# Designing a minibinder against acyl-homoserine-lactone synthase

A tryptophan in a loop is the landmark of this site on acyl-homoserine-lactone synthase from Enterobacteriaceae. A 64-residue minibinder lies beside it, meeting the target with a helix, a long loop and a small sheet. All structures and binding outcomes here are predicted, not measured.

Target: MCSAIEFFISNHNDLHPGLARELYALRKKTFHERLEWKVECEDNQERDQFDNANTTYLMGMSEGQLFCGARFIDAKHPTMTDEIFYQYFNNISLPKNIPCCEITRLFLDKARRRRGKFTHSPRQ

Starting binder: VTRVDVERLPTESLRSAVRVALSLPDRIDRDEGIPDAYFFPMIVVEGIALRAERDGDNLRFRRQ

Folding the sequences together gives this model.
């Protein structure tokens, strides 16, 4: 018996505010709380300058609960690689004249995935 | 919010990147050495996924 797992995609500007808040909260839970990365958090949400009009999101839902996410920016736009990591590492930049896309804030919450994947109601 | 239809995404770069991302949950379940959270960017170039890892003052990109 397969769980009900569905994937959804939205650009930043069309993302429903309630779902956006859930996504940014799960990013905070993952990157700040679980992994203890140095990320910017405000109002229980992890967001940065790359959450903007050029951004597309993929989101995974299991039994109505968000369990994974990814953020996409086409390399023709400002990216974390070109704007942030370029400052700290030698000789990196993304190609601009061939199909290239940056994926960041990529995560999967294993507990939420397992719960949706194998969960049955205690009543049956 | 729209269920994923990769073929309706506006650019080839986005279509390729989304296909890569959609494959990851099952590959993580199969323990293919794929992390469940990425600090550094993953770069999809002409359909090829490259994972970034820190190597001192450099980022190394490995084919996923």
């Amino acid at each position: 018996m397969c769980s009900a797992i569905e994937f959804f995609i939205s650009n930043h500007n069309d993302l429903h505010p309630g779902l956006a808040r859930e996504l940014y909260a799960l990013r905070k839970k993952t990157f700040h709380e679980r992994l203890e990365w140095k990320v910017e958090c405000e109002d229980n949400q992890e967001r940065d300058q790359f959450d903007n009009a050029n951004t597309t999101y993929l989101m995974g839902m299991s039994e109505g609960q968000l369990f994974c996410g990814a953020r996409f920016i086409d390399a023709k736009h400002p990216t974390m690689t070109d704007e942030i990591f370029y400052q700290y590492f030698n000789n990196i930049s993304l190609p601009k004249n061939i199909p290239c896309c940056e994926i960041t804030r990529l995560f999967l919450d294993k507990a939420r995935r397992r719960r949706g994947k194998f969960t049955h109601s205690p009543r049956q | 919010v729209t269920r994923v239809d990769v073929e309706r995404l506006p650019t080839e770069s986005l279509r390729s990147a989304v296909r890569v991302a959609l494959s990851l949950p099952d590959r993580i379940d199969r323990d293919e050495g794929i992390p469940d959270a990425y600090f550094f960017p993953m770069i999809v170039v002409e359909g090829i996924a490259l994972r970034a890892e820190r190597d001192g003052d450099n980022l190394r990109f490995r084919r996923q």

Each mutant is made from the running best and compared with it. Swapped residues always belong to the binder, and the residues they contact to the target.

## The paired strand and the helix face

Ile43→Ser and Val44→Pro change the binder's first strand, where Ile43 rests against Leu94 and Glu102, and Val44 touches Ile103 and makes a backbone hydrogen bond with Cys101. The predicted effect on binding is strongly negative. No reliable bound arrangement emerges. Proline has no backbone NH and serine offers little nonpolar surface, so either could undermine the strand pairing.

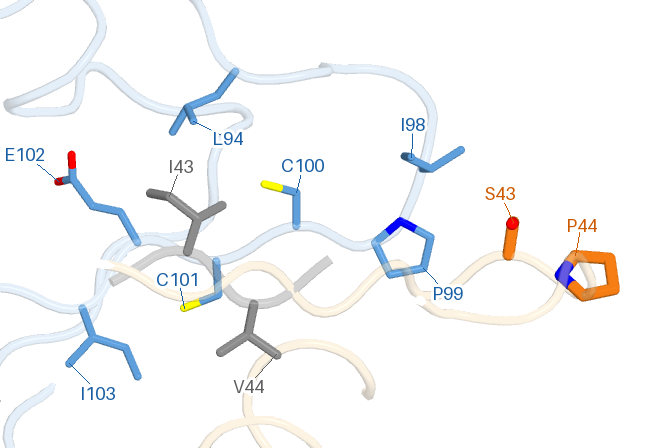
Ile43→Ser and Val44→Pro laid onto the earlier design's pose, with old side chains gray, new ones orange and target residues, including Leu94, Cys101 and Ile103, blue. Throughout, dashed lines are the polar contacts of just the one model drawn; the description keeps to bonds found in a majority of the models.

Arg3→Gln replaces a residue that pairs with Glu6 and touches Phe8, while Val45→Lys replaces one against Ile98 and Cys100. This mutant is predicted to bind about as well. Gln3 has no lasting contact, but Lys45 keeps both partners and adds Pro95, its long stem probably standing in for valine. Neither swap is kept.

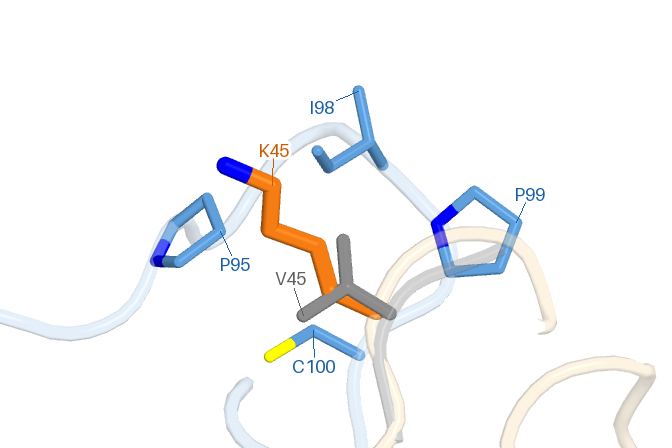
Val45→Lys with target Pro95, Ile98 and Cys100.

Ala17→Gln alters the helix where it meets Phe72, Cys101 and Ile103, and Arg54→Phe alters a second-strand contact with Phe89. In the model, the change seems to hurt badly. The binder finds no dependable placement. Glutamine may be too large and polar for alanine's niche, though Phe54 could share the blame.

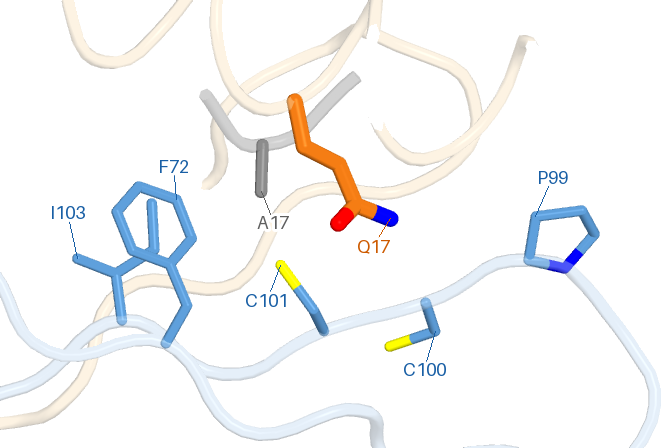
Ala17→Gln with target Phe72, Cys101 and Ile103.

## The third strand, helix end and loops

Asp29→Arg removes a helix residue's salt bridges to Arg113 and Lys117. With it comes Leu59→Ala, at a third-strand contact with Phe89 and Ile92. Evaluated computationally, the pair hurts binding. Arg29 sits near Arg113, which also loses its bridge to binder Asp26, so charge repulsion is a likely contributor. Ala59 touches Tyr88 and Phe89.

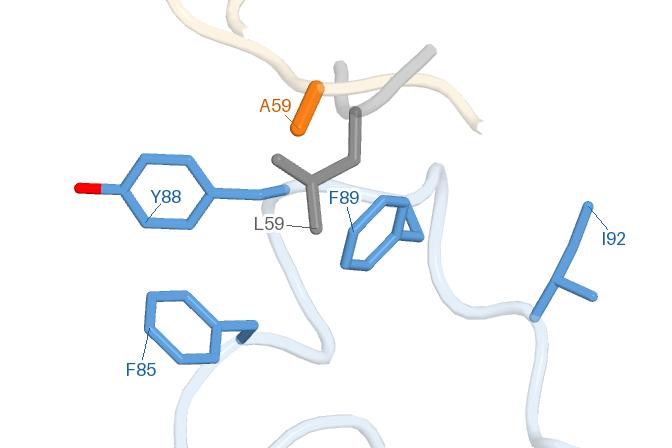
Leu59→Ala with target Tyr88, Phe89 and Ile92.

Ala17→Ser revisits the niche by Phe72, Cys101 and Ile103, alongside Pro41→Leu, at a loop residue lying on Phe85, Glu102 and Thr104. Under these swaps, the interface is expected to become far weaker. Ser17 keeps alanine's neighbours, while Leu41 loses Thr104 and nearby loop contacts shift. A hydroxyl may be costly in that nonpolar niche, or the loop may need proline's rigidity.

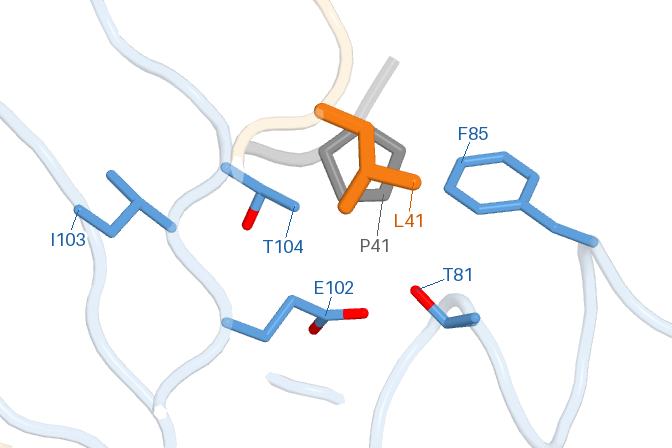
Pro41→Leu with target Phe85, Glu102 and Thr104.

Leu9→Arg and Leu59→Arg put charges where leucines meet Ile9 and the Phe89/Ile92 patch, respectively. Relative to the running best, this is a poorer binder in the prediction. Arg9 loses its hold, the binder's N terminus shifts its backbone pairing from target Ile9 to Phe7, and Arg59 lies against Tyr88 and Phe89. Both nonpolar surfaces plausibly prefer leucine.

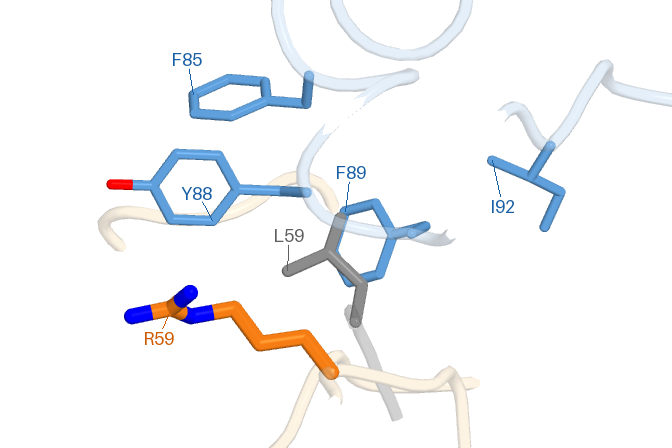
Leu59→Arg with target Tyr88, Phe89 and Ile92.

Ile28→Thr shrinks a helix contact with Leu108, and Leu59→Gln again replaces the leucine on Phe89 and Ile92. The computed effect on binding is strongly negative. Thr28 only grazes Leu108, binder Pro25 loses it, and the bridge from binder Asp29 to Arg113 disappears. Gln59 touches Tyr88 and Phe89. The helix end probably loosens, although glutamine may also cost something.

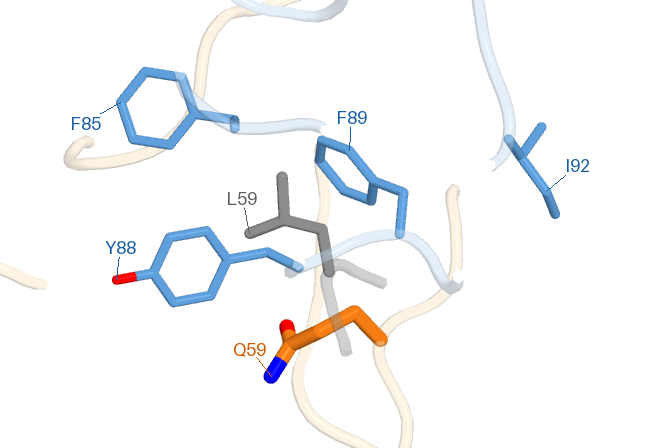
Leu59→Gln with target Tyr88, Phe89 and Ile92.

## The N terminus, helix and sheet edges

Thr2→Arg changes a residue whose backbone bonds to Ile9, and Asp29→Glu lengthens the acid facing Arg113 and Lys117. This mutant is predicted to bind better, and it becomes the running best. Arg2 merely brushes Glu6 and Phe7. Glu29 both leans on Arg113 and forms a salt bridge with it, while binder Asp26 gives up its own bridge. Glutamate's extra reach may suit that arginine, but the swaps are not tested separately.

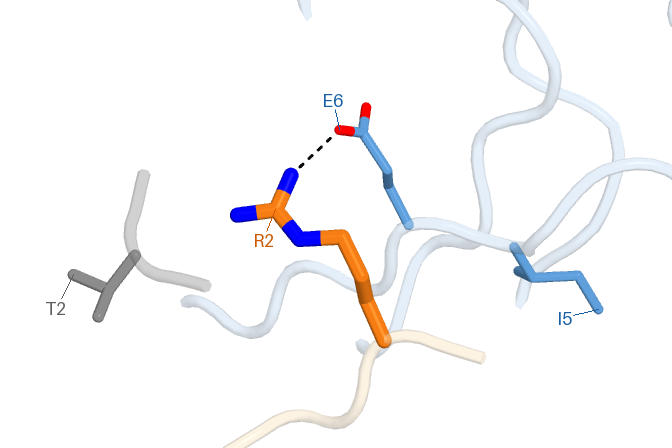
Thr2→Arg with the old binder laid onto the new pose, near target Ile5 and Glu6.

Glu46→Pro replaces a residue just past the first strand that touches Ile98 and bonds to the Pro99 backbone. It is paired with Arg54→Val, beside Phe89. The change seems to hurt predicted binding severely. Pro46 loses the hydrogen bond and hardly reaches Pro99, whereas Val54 retains Phe89. Proline's missing NH is a natural explanation, though both mutants lacking Arg54 fare very poorly.

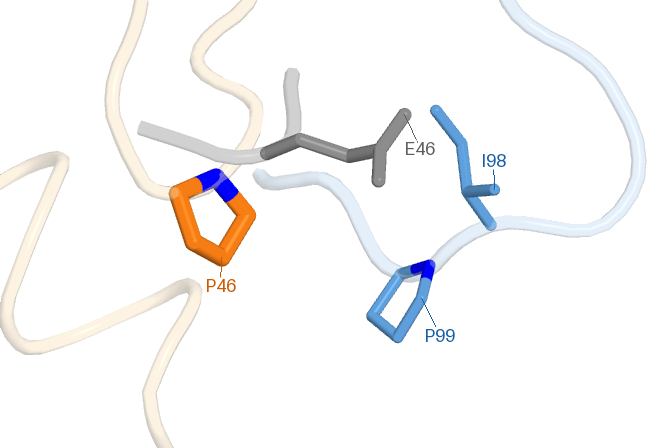
Glu46→Pro with target Ile98 and Pro99.

Pro25→Leu changes a helix residue touching Ile5, Phe7 and Leu108, and Arg60→Thr changes one with no lasting target contact. Evaluated in the model, the pair helps binding, so both swaps join the running best. Leu25 reaches Cys68 and Leu106, Thr60 skims Phe89, and binder Ala37 and Phe39 gain Phe31. Leucine probably fills this nonpolar space better and permits a more regular helix.

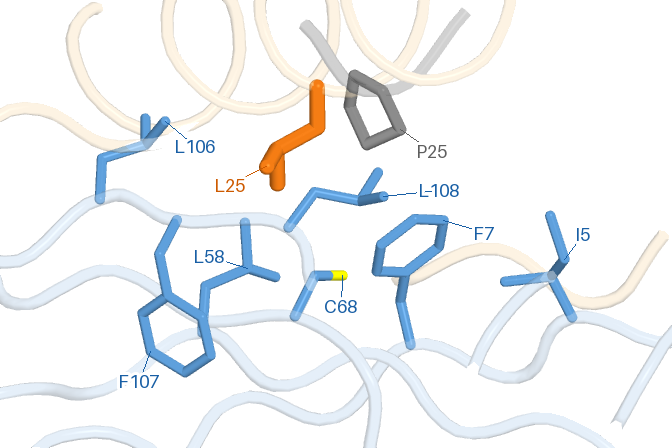
Pro25→Leu with target Phe7, Cys68, Leu106 and Leu108.

Leu9→Gly removes the side chain on target Ile9. Leu59→Tyr enlarges one that now sits among Phe85, Tyr88 and Phe89, with a backbone bond to Tyr88. Under these swaps, the modelled interface becomes weaker. Gly9 loses contact, while Tyr59 keeps the aromatic neighbours but has no backbone bond. Lost packing at position 9 would fit the arginine result too, though both mutants also change position 59.

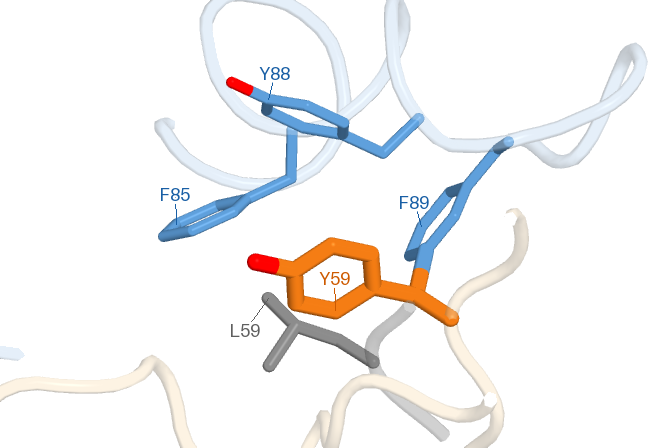
Leu59→Tyr with target Phe85, Tyr88 and Phe89.

Val1→Lys alters a terminus that just grazes Ile5, and Phe61→Ile alters a third-strand ring against Thr81, Phe89 and Leu94. Relative to the running best, the pair makes a poorer predicted binder. Lys1 settles on Ile5, but Ile61 keeps only Phe89, and binder Glu46 loses its bond to Pro99. Isoleucine is probably too short to span the ring's patch.

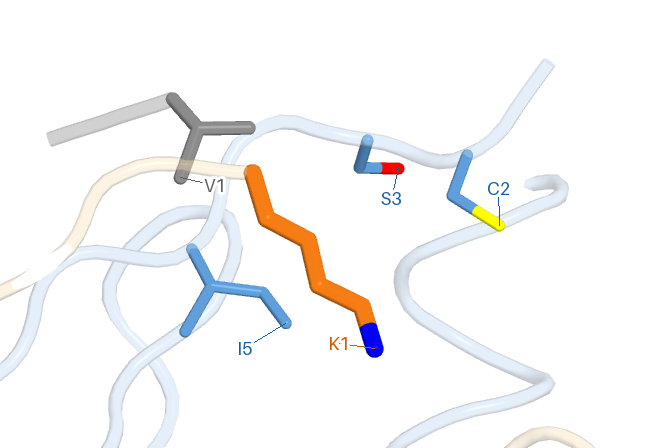
Val1→Lys with target Cys2, Ser3 and Ile5.

## The loop beside the tryptophan and the flanking contacts

Tyr38→His changes a loop residue that meets Leu106 through both side chain and backbone. Thr60→Arg restores the original residue at a glancing contact with Phe89. The predicted effect on binding is neutral, and neither is kept. His38 holds the backbone bond without the packing, and Arg60 still only skims Phe89. This suggests that the tyrosine ring is dispensable and that Leu25 supplied the earlier gain.

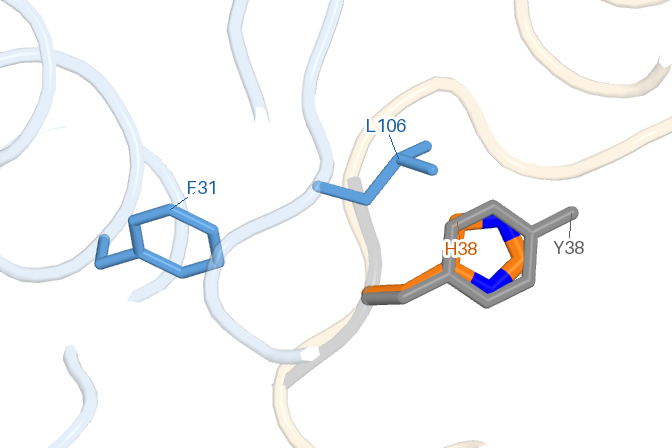
Tyr38→His with target Phe31 and Leu106.

Arg2→Thr reverts a residue now resting on Glu6, and Asn58→Val replaces one at the fringe of Gln87 and Tyr88. This mutant is expected to bind about as well, so the running best stands. Thr2 regains its backbone bond to Ile9, and Val58 scarcely meets Tyr88. That points to Glu29 as the useful partner in the earlier pair, unless Val58 masks a loss.

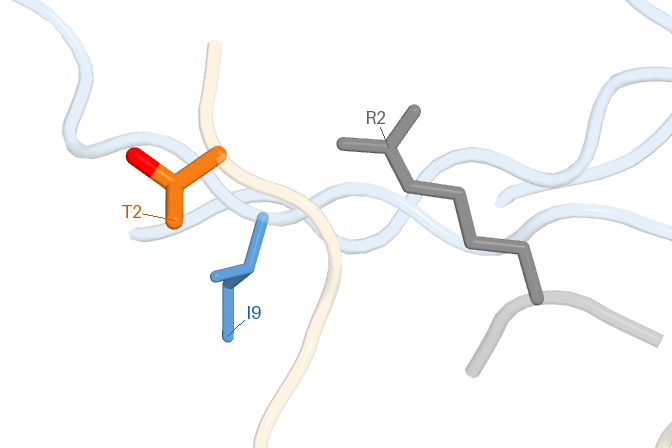
Arg2→Thr with the old binder laid onto the new pose, beside target Ile9.

Phe39→Asp replaces a loop ring against Phe31, Trp37 and Val39. Met42→Arg replaces a strand residue that bonds to the Ile103 backbone and touches Ile103 and Leu106. The change seems to hurt computed binding. Asp39 keeps Trp37 and gains a salt bridge to Arg105, while Arg42 retains only the backbone bond. The new charge pair apparently cannot repay the lost nonpolar packing.

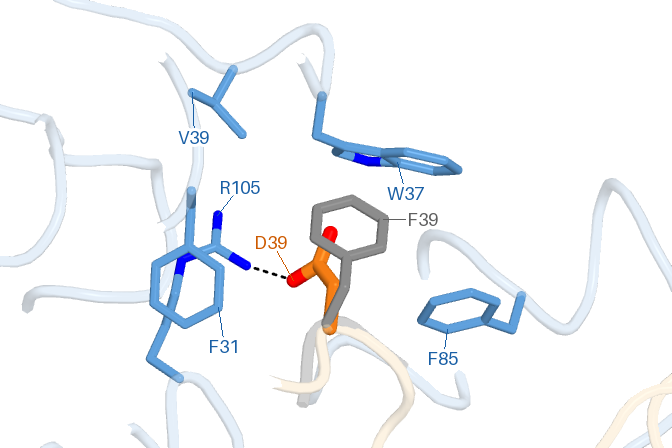
Phe39→Asp with target Phe31, Trp37, Val39 and Arg105.

Val1→Asn changes the light contact with Ile5, and Phe40→Ile changes a loop ring touching Trp37 and Phe85. Evaluated computationally, the pair neither helps nor hurts binding and is set aside. Asn1 touches Ala4, and Ile40 keeps Trp37 but loses Phe85. A smaller hydrophobe may be enough here.

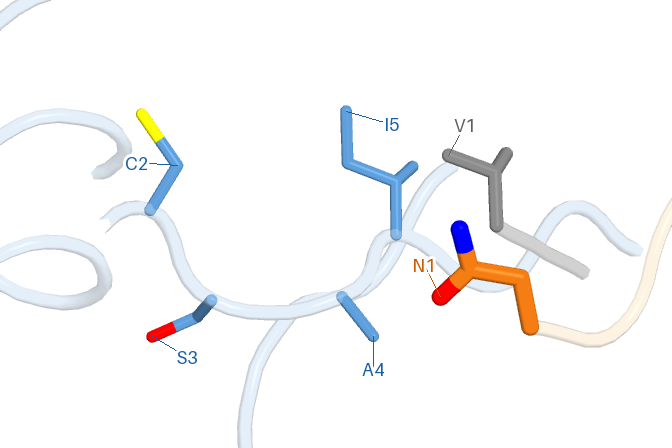
Val1→Asn with target Ala4 and Ile5.

Glu29→Gln neutralises the acid that touches Leu108 and pairs with Arg113, while Ile43→Phe enlarges the strand residue on Leu94 and Glu102. Under these swaps, the interface is predicted to become weaker. Gln29 keeps its packing but trades the salt bridge for a hydrogen bond. Phe43 adds Thr81 and Cys100, yet binder Ser13, Val18 and Val20 lose contacts. The missing charge may matter, or the ring may nudge the helix aside.

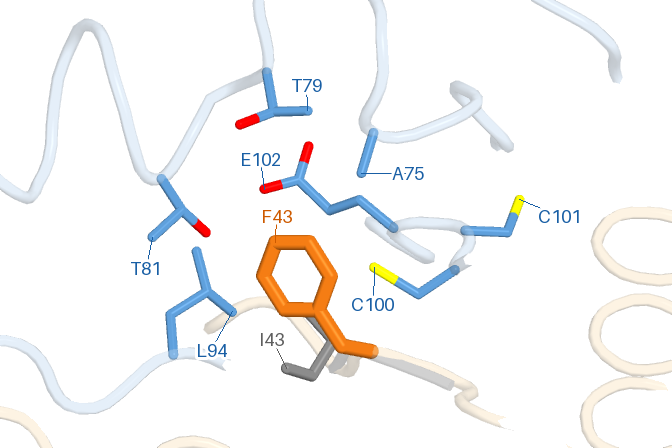
Ile43→Phe with target Thr81, Leu94, Cys100 and Glu102.

## What this target wants from a binder

The best design overall carries Thr2→Arg, Pro25→Leu, Asp29→Glu and Arg60→Thr. It is predicted to bind better than the start, with a confidently modelled interface.

Final binder: VRRVDVERLPTESLRSAVRVALSLLDRIERDEGIPDAYFFPMIVVEGIALRAERDGDNLTFRRQ

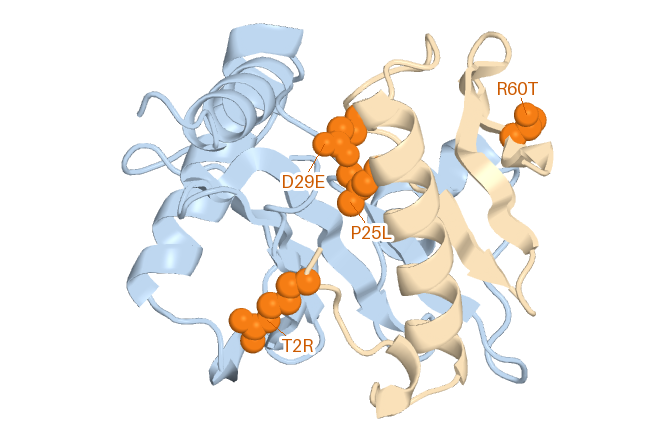
The final complex, target pale blue and binder pale orange, with side chains that differ from the start as orange spheres.

Since every mutant pairs its swaps, preferences at single positions remain inferences. The predictions favor an unbroken backbone pairing from binder Met42 through Glu46 along target Ile103 to Pro99, with Pro41 leading in and isoleucine at 43. On the binder's helix, they favor alanine at 17 against Phe72, leucine at 25 toward Cys68 and Leu106, isoleucine at 28 on Leu108, and glutamate at 29 facing Arg113.

They also favor nonpolar cover from binder Leu9 on Ile9, Phe39 by Trp37, Met42 on Ile103, and Leu59 and Phe61 around Phe89. Binder positions 2, 3, 38, 40, 45, 58 and 60 look more forgiving, and Arg54 is safest left alone. The predictions argue against proline at 44 or 46, polar residues in the nonpolar niches, and positive charge facing target Arg113.